The target is BolA-like protein 3 from an unclassified Panagrolaimus.

Target sequence: MLSLIHKSLFQIRQCSTKALSEDEKAIAKKLLEKFPNAKHINAEDISGGCGTMYRIQIETPEFSGKLKVQQHKMVTDCLQDDIKKWHGLVIETVNPKP

Starting binder sequence: GKEEEKRKIEEFEEFFKYLEEAMKIFSFNMVMNLYENVGKELKEEIKYYKFLRKLFKKKEREFLKKVREYFKKKEEEEQ

Structure prediction before any mutation:
Amino acid sequence: MLSLIHKSLFQIRQCSTKALSEDEKAIAKKLLEKFPNAKHINAEDISGGCGTMYRIQIETPEFSGKLKVQQHKMVTDCLQDDIKKWHGLVIETVNPKP
Amino acid sequence: GKEEEKRKIEEFEEFFKYLEEAMKIFSFNMVMNLYENVGKELKEEIKYYKFLRKLFKKKEREFLKKVREYFKKKEEEEQ
Repeated sequence: MLSLIHKSLFQIRQCSTKALSEDEKAIAKKLLEKFPNAKHINAEDISGGCGTMYRIQIETPEFSGKLKVQQHKMVTDCLQDDIKKWHGLVIETVNPKP
Repeated sequence: GKEEEKRKIEEFEEFFKYLEEAMKIFSFNMVMNLYENVGKELKEEIKYYKFLRKLFKKKEREFLKKVREYFKKKEEEEQ
């Protein structure tokens, strides 16, 4: 009983159990096209549905050996045209395990 | 060590270079958001290194002055 209630409130594995919006899907698709070997990609609208603030999570081997700021630049270069329309951005980059 | 310090200085240079490029492309609010996002992490990494904190603070002041002047000038041109 308690375990089922916690499962219904708990976000499972992928950053969210809820369906991605069309805008979130489009952003994630651009990232996957640029980083086809990525182990994890998530794009989350954090503006309450307005599409003006995003949290980007990405884990990809292309980040290996690069400085954190270089990894962030690779993401912002990929999404440059989208970011111009936004008012906020949180980027979380992770080097994949070997 | 001295090698770790040198690496951190290089990371500071890359950080501010990236932000100066970003301010030519993105809005003031977005540039400040990017600055705070990575800057918090860098400040945490150097919080016990007095020399690096002083160096970062100097570069930070220079950058903030540049970004404010850049966007002030850009705003005046749009009027």

Every complex described here is a computed model, and every binding outcome is a prediction drawn from such models, with nothing measured.

The first design makes the binder mutations R7H, F26Q and V38S, and it comes out far behind the start in the prediction. Originally, the binder's loop residue F26 rests against target Q80, I83 and K84, and its V38, on helix 2, meets target H72. Binder R7 has no stable partner. The variant cannot be placed reliably on the target. Making two hydrophobic contact residues polar is a plausible cause, though their effects cannot be separated.

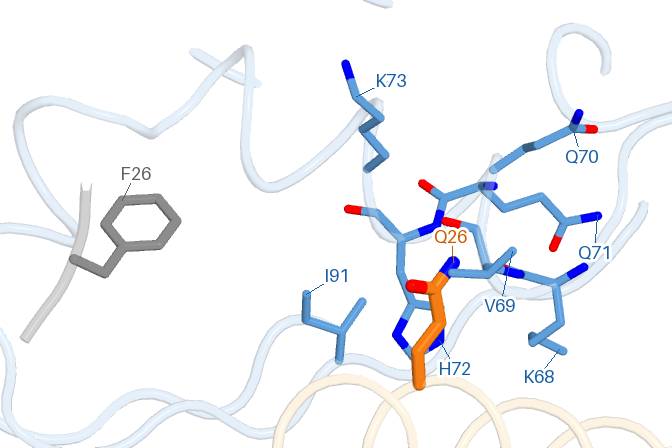
F26Q overlaid on the starting pose, with the old side chain gray, the new one orange, and target residues including V69, H72 and K73 blue. Throughout, dashed lines are the polar contacts of just the one model drawn; the description keeps to bonds found in a majority of the models.

With N29K, V38L and E78Q, the next design comes out ahead of the start. On binder helix 2, K29 lies against target H87, which asparagine only grazed. Leucine at 38, one carbon larger than valine, keeps target H72 and also reaches K68 and V69, probably covering that helix better. Binder position 78 stays out of contact. Elsewhere, binder N37 gains a hydrogen bond to the target's L89 backbone, and binder E14 leaves target L67. This becomes the current lead.

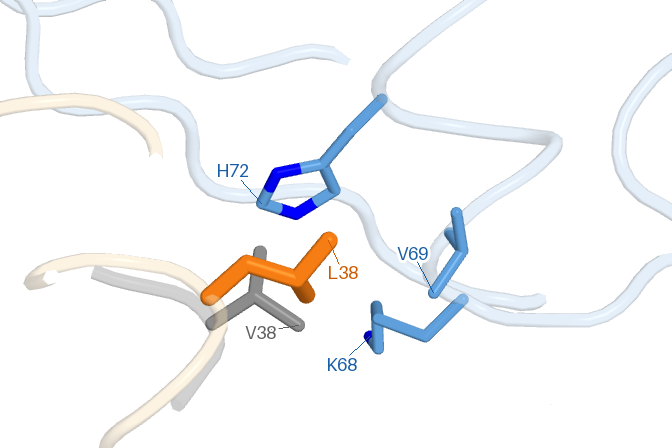
V38L beside target K68, V69 and H72.

E11S, F15Y and M30S put the design far behind the current lead. The binder's M30, on helix 2, spans target I83, W86, H87, G88 and L89, whereas serine only skims part of that patch, suggesting it is too small or too polar. On binder helix 1, S11 and Y15 scarcely reach target L67 and V69, where their predecessors sat snugly. The hydrogen bond from binder N37 also disappears.

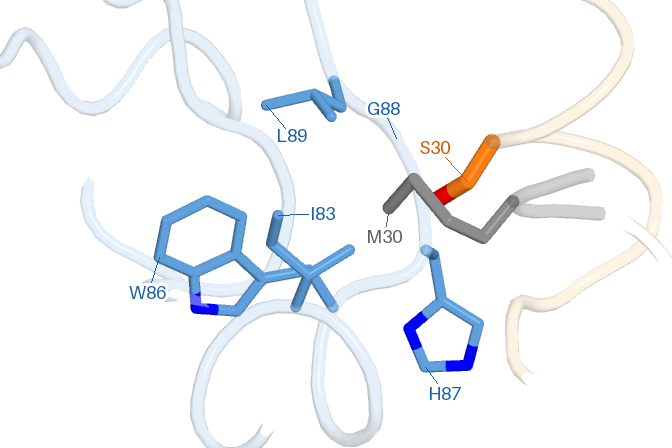
M30S with target I83 and W86 through L89.

A design carrying E11D, E21Q and E41Q comes out far behind in the prediction. In the current lead, binder E11 lies against target L67, while binder E21 and E41 just brush target K73 and K68. No dependable arrangement emerges for the variant. Removing negative charges near two lysines might reduce electrostatic attraction, but such light contacts do not readily explain so large a drop.

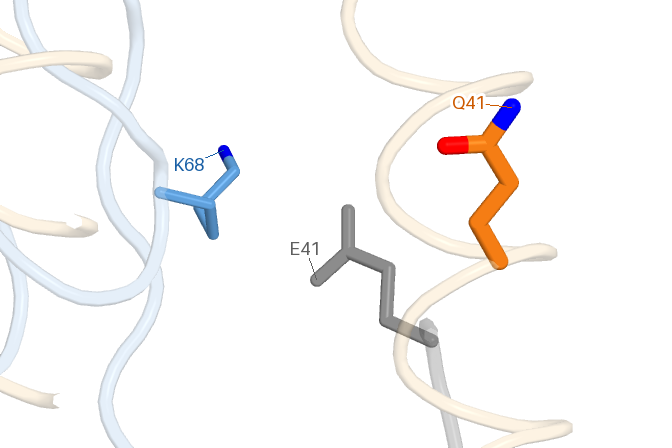
E41Q near target K68, overlaid on the current lead's pose.

Combining E11D, Y18R and E21P leaves the design far behind. Binder Y18 had rested on target V69 and K73 and hydrogen-bonded to T76, and the new complex is too uncertain to show what replaces this. Arginine lacks the aromatic ring, and proline, which cannot donate a backbone hydrogen bond, may distort binder helix 1.

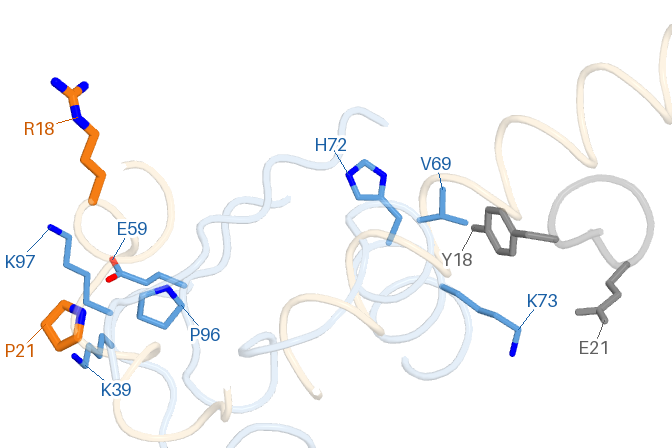
Y18R and E21P on the current lead's pose, with target residues including V69, H72 and K73.

The prediction places F15W, E21Q and E41D far behind the current lead. The variant has no trustworthy placement to inspect. Tryptophan may be too bulky where binder F15 faces target V69, and the other mutations neutralize or shorten acidic side chains near target K73 and K68.

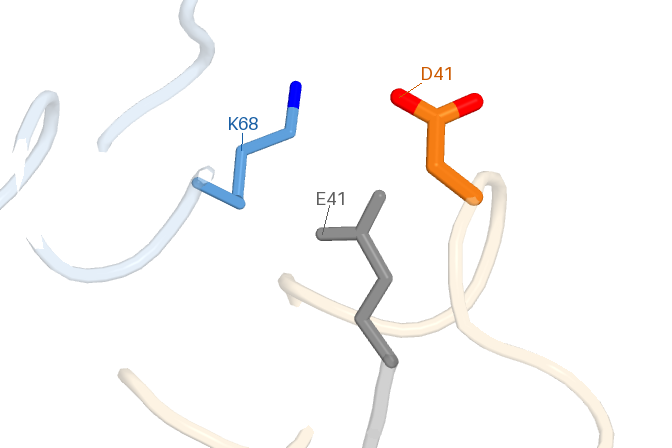
E41D and target K68, using the current lead's pose.

Next come I25T, S27Q and M30V, and the design comes out ahead. In the binder's loop, S27 hardly reached target W86. The longer glutamine hydrogen-bonds to the backbone of target K84 and W86, and to H87, a likely source of the gain. Binder T25 keeps isoleucine's contacts with target Q80 and K84, while binder V30 gives up target I83 but still covers W86 through L89. Binder E14 now engages target V69 and Q70, although binder N33 loses its packing on target G88 and binder N37 loses its hydrogen bond. All three mutations pass into the current lead.

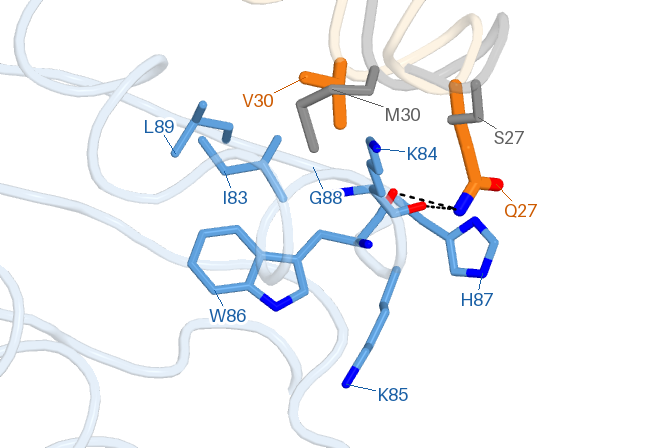
M30V and S27Q along target I83 through L89.

Q27E, N33Q and L38I come out about level with the current lead, which stays in place. Binder E27 keeps the bond to target H87 but loses those to the backbone, as expected when an amide donor becomes a carboxylate. Binder I38 loses target K68, while binder Q33 keeps the bond to the target's L89 backbone and adds contact with G88. The gains and losses may offset each other.

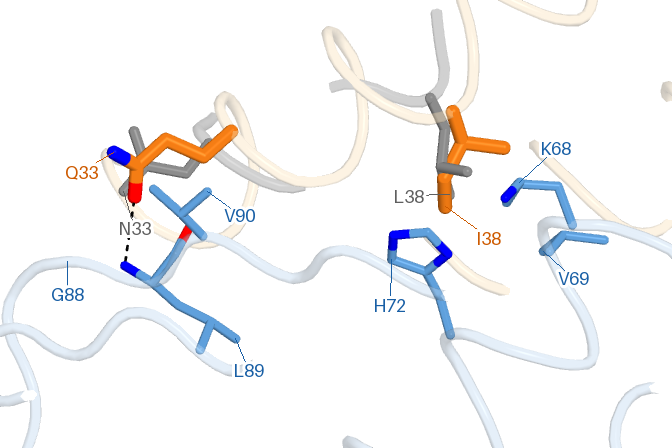
L38I and N33Q with target K68, V69, H72, G88 and L89.

The design with E14K, E21W and L38Y falls far behind in the prediction. Its position on the target is unresolved, so only the old contacts offer clues. Lysine reverses the charge of binder E14, which hydrogen-bonded to target Q70 on a helix that already bears K68 and K73. Tyrosine may fit poorly where leucine met target K68, V69 and H72, and tryptophan adds bulk near target K73.

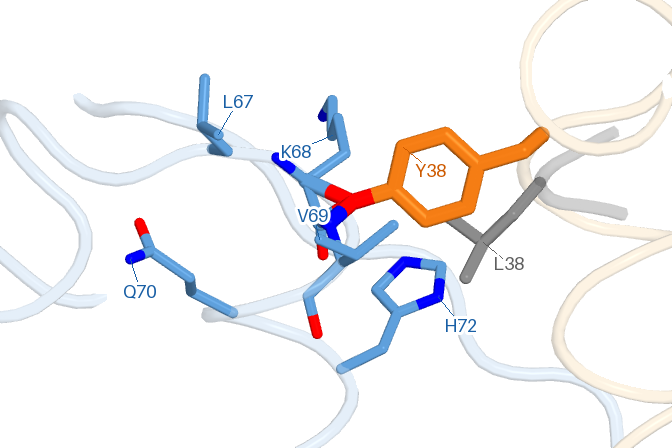
L38Y laid onto the current lead's pose, beside target L67 through Q70 and H72.

E14D, Y18W and E41M together come out behind. The shorter binder D14 loses the hydrogen bond to target Q70. Binder W18 touches target V69, H72 and K73 but lacks tyrosine's bond to T76, and binder M41 keeps the contact with target K68. The lost polar contacts may outweigh the added packing, which includes binder F15 against target V69.

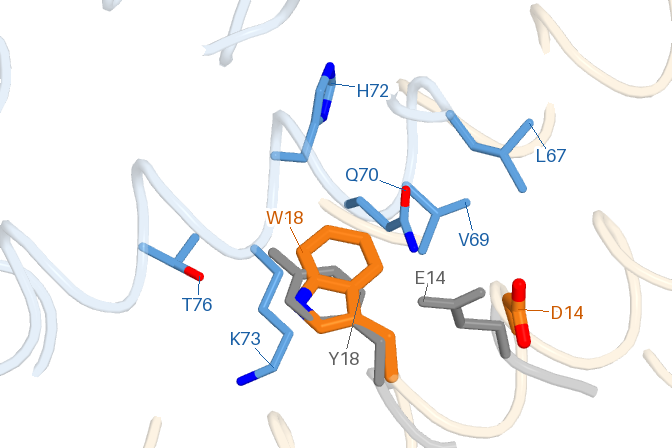
Y18W and E14D with target V69, Q70, H72, K73 and T76.

With E21D, N33S and L38F, the design lands far behind the current lead. Binder S33 still touches target L89 but no longer bonds to its backbone, and binder V30 loses that residue too. Binder D21 gives up a faint contact with target K73. Phenylalanine at 38 has the same partners as leucine, so the contacts show no direct cost there. A looser hold on the target's strand at L89 is one possible explanation.

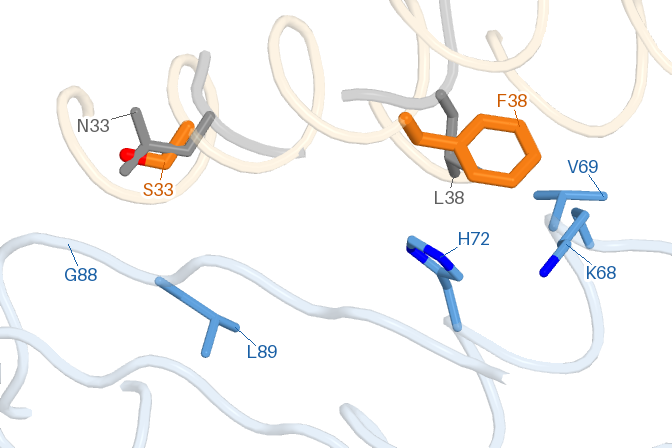
L38F and N33S facing target K68, V69, H72, G88 and L89.

E10L, L34E and Y49S bring the design out ahead in the prediction. Binder positions 10 and 49 make no lasting target contact before or after, which points tentatively to position 34 on helix 2. Leucine there touched only target L89, while glutamate keeps that contact and also lies against and hydrogen-bonds to target H72. A charged side chain can pack with its carbon stem while its tip finds a polar partner. Binder Q27 adds a bond to the target's K85 backbone, though binder E14 loosens from target V69 and Q70, and binder Y18 loses its bond to target T76. This design is now the current lead.

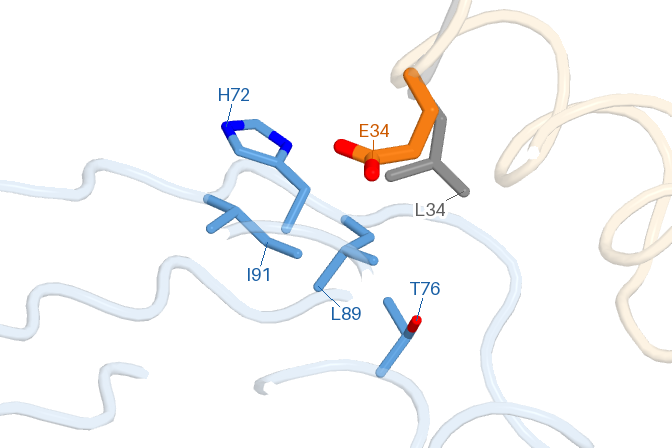
L34E among target H72, T76, L89 and I91.

A design with E21I, V30I and E34M comes out behind. Binder I30 adds contacts with target I83 and W86, but binder M34 trades target H72 and L89 for T76, and binder I21 has no steady partner. Binder Y18, T25 and F26 also lose some packing. Losing the hydrogen bond to target H72 may cost more than the larger residue at 30 returns.

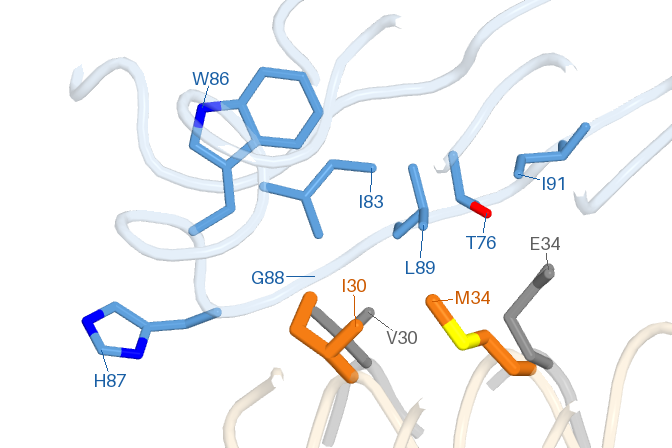
V30I and E34M with target T76, I83 and W86 through L89.

The prediction puts E14V, F15M and L38M behind the current lead. Binder V14 and M15 settle against target V69, which their predecessors only grazed, but binder M38 loses target K68. Binder Y18 regains its bond to target T76 while leaving H72. Flexible methionine may fill the site at 38 less well than leucine, though these mixed changes give no clear cause.

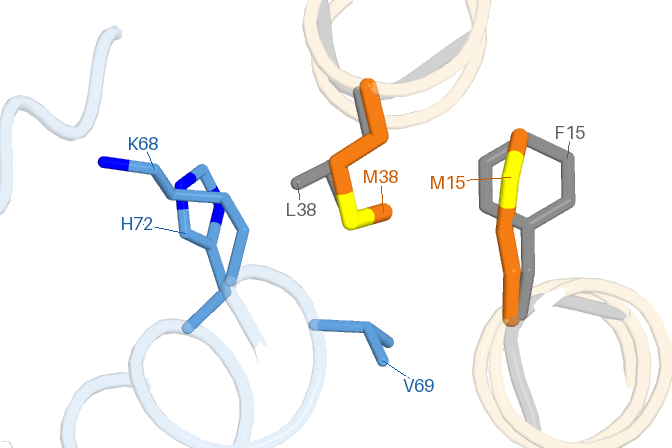
L38M and F15M around target K68, V69 and H72.

E11F, Y18L and K29T send the design far behind. The original binder residues all contact the target: E11 meets target L67, Y18 meets target V69, H72 and K73, and K29 meets target H87. Modeling yields no convincing complex for the variant. The shorter side chains at 18 and 29 may fail to reach their partners, and the ring at 11 may be hard to accommodate.

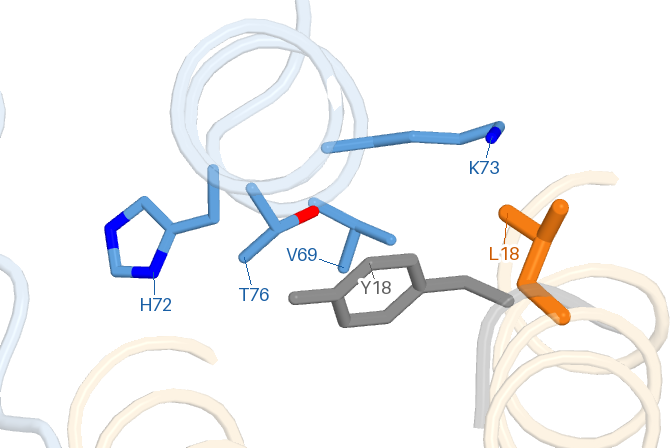
Y18L superimposed on the current lead's pose, with target V69, H72, K73 and T76.

Carrying Q27D, L38W and E41D, the next design comes out far behind in the prediction. Its contacts cannot be assigned with confidence. Aspartate is shorter than glutamine and lacks the donor for bonding to the backbone of target K84, K85 and W86. Tryptophan may crowd target K68, V69 and H72, in keeping with the poor showing of the designs with tyrosine or phenylalanine at 38.

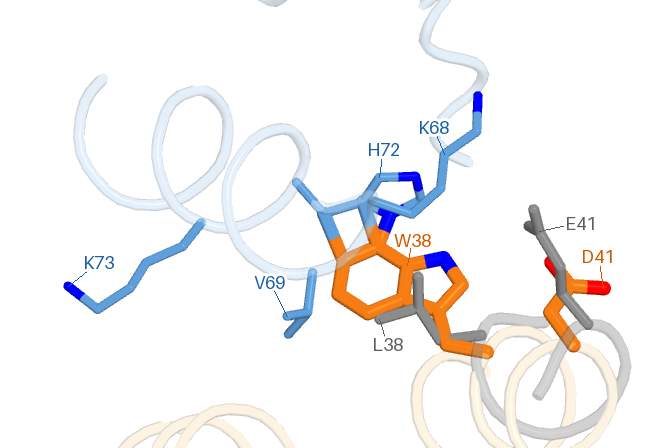
L38W and E41D on the current lead's pose, near target K68, V69, H72 and K73.

E11A, E14D and E41Y finish roughly even with the current lead and are not kept. Binder A11 still touches target L67, so glutamate appears dispensable there. Binder D14 bonds to target Q70, binder Y41 leans on target K68, and binder R7 and Y18 pick up target L67 and T76, respectively. Extra contacts evidently need not improve predicted binding.

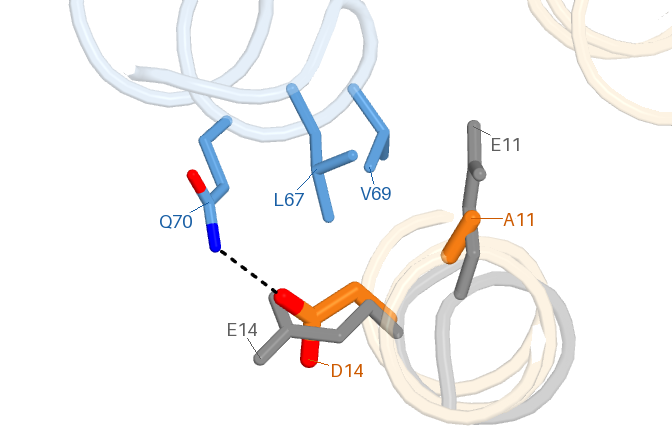
E14D and E11A beside target L67, V69 and Q70.

With V30I, E34L and L38V, the design comes out behind. Binder I30 again reaches target I83 and W86, while binder L34 leaves target H72 and L89 for T76. Binder V38 loses target K68, and binder Q27 loses its bond to target K85. Both designs that replace E34 fall behind, which supports a role for its hydrogen bond, but both also carry V30I, so the effects remain entangled.

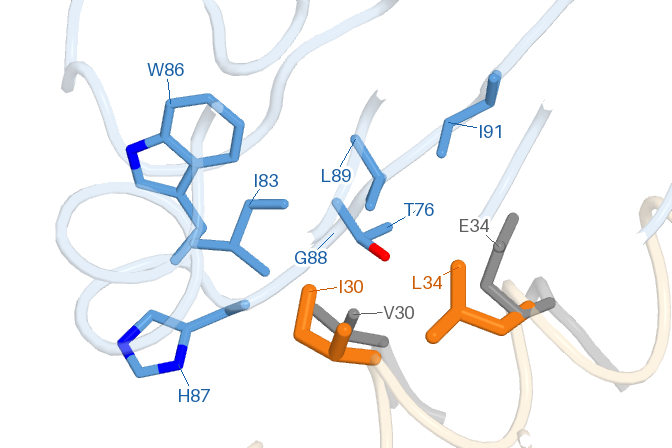
V30I and E34L with target T76, I83, W86 through L89 and I91.

The best design overall is the one produced by E10L, L34E and Y49S, which also inherits N29K, V38L, E78Q, I25T, S27Q and M30V. It comes out far ahead of the start in the prediction, and its interface is modeled with confidence.

Final binder sequence: GKEEEKRKILEFEEFFKYLEEAMKTFQFKVVMNEYENLGKELKEEIKYSKFLRKLFKKKEREFLKKVREYFKKKEEEQQ

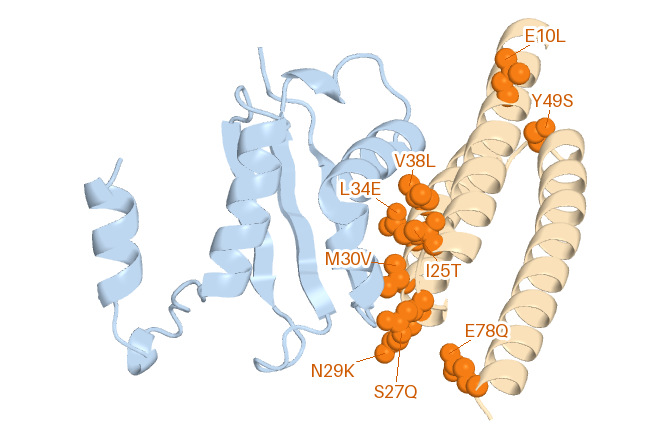
The whole final complex, with the target pale blue, the binder pale orange, and side chains that differ from the start shown as orange spheres.

The predictions favor a binder that covers both the target helix bearing K68, V69, H72 and K73 and the target stretch from Q80 to L89, although each residue preference is inferred from grouped mutations. Against the helix, they favor tyrosine at binder position 18, a medium aliphatic side chain such as leucine at 38, and glutamate at 34 to hydrogen-bond with target H72. Against the other stretch, they favor packing from binder T25, F26 and K29, a compact hydrophobic residue such as valine at 30, and amides at 27 and 33 that reach the target's backbone. Binder position 11 touches target L67 with either glutamate or alanine. The changes to avoid are those seen in designs predicted to fall far behind, notably aromatic rings at binder position 38, serine at 30, 33 or 38, loss of the ring at 18 or 26, aspartate at 27, and proline within helix 1.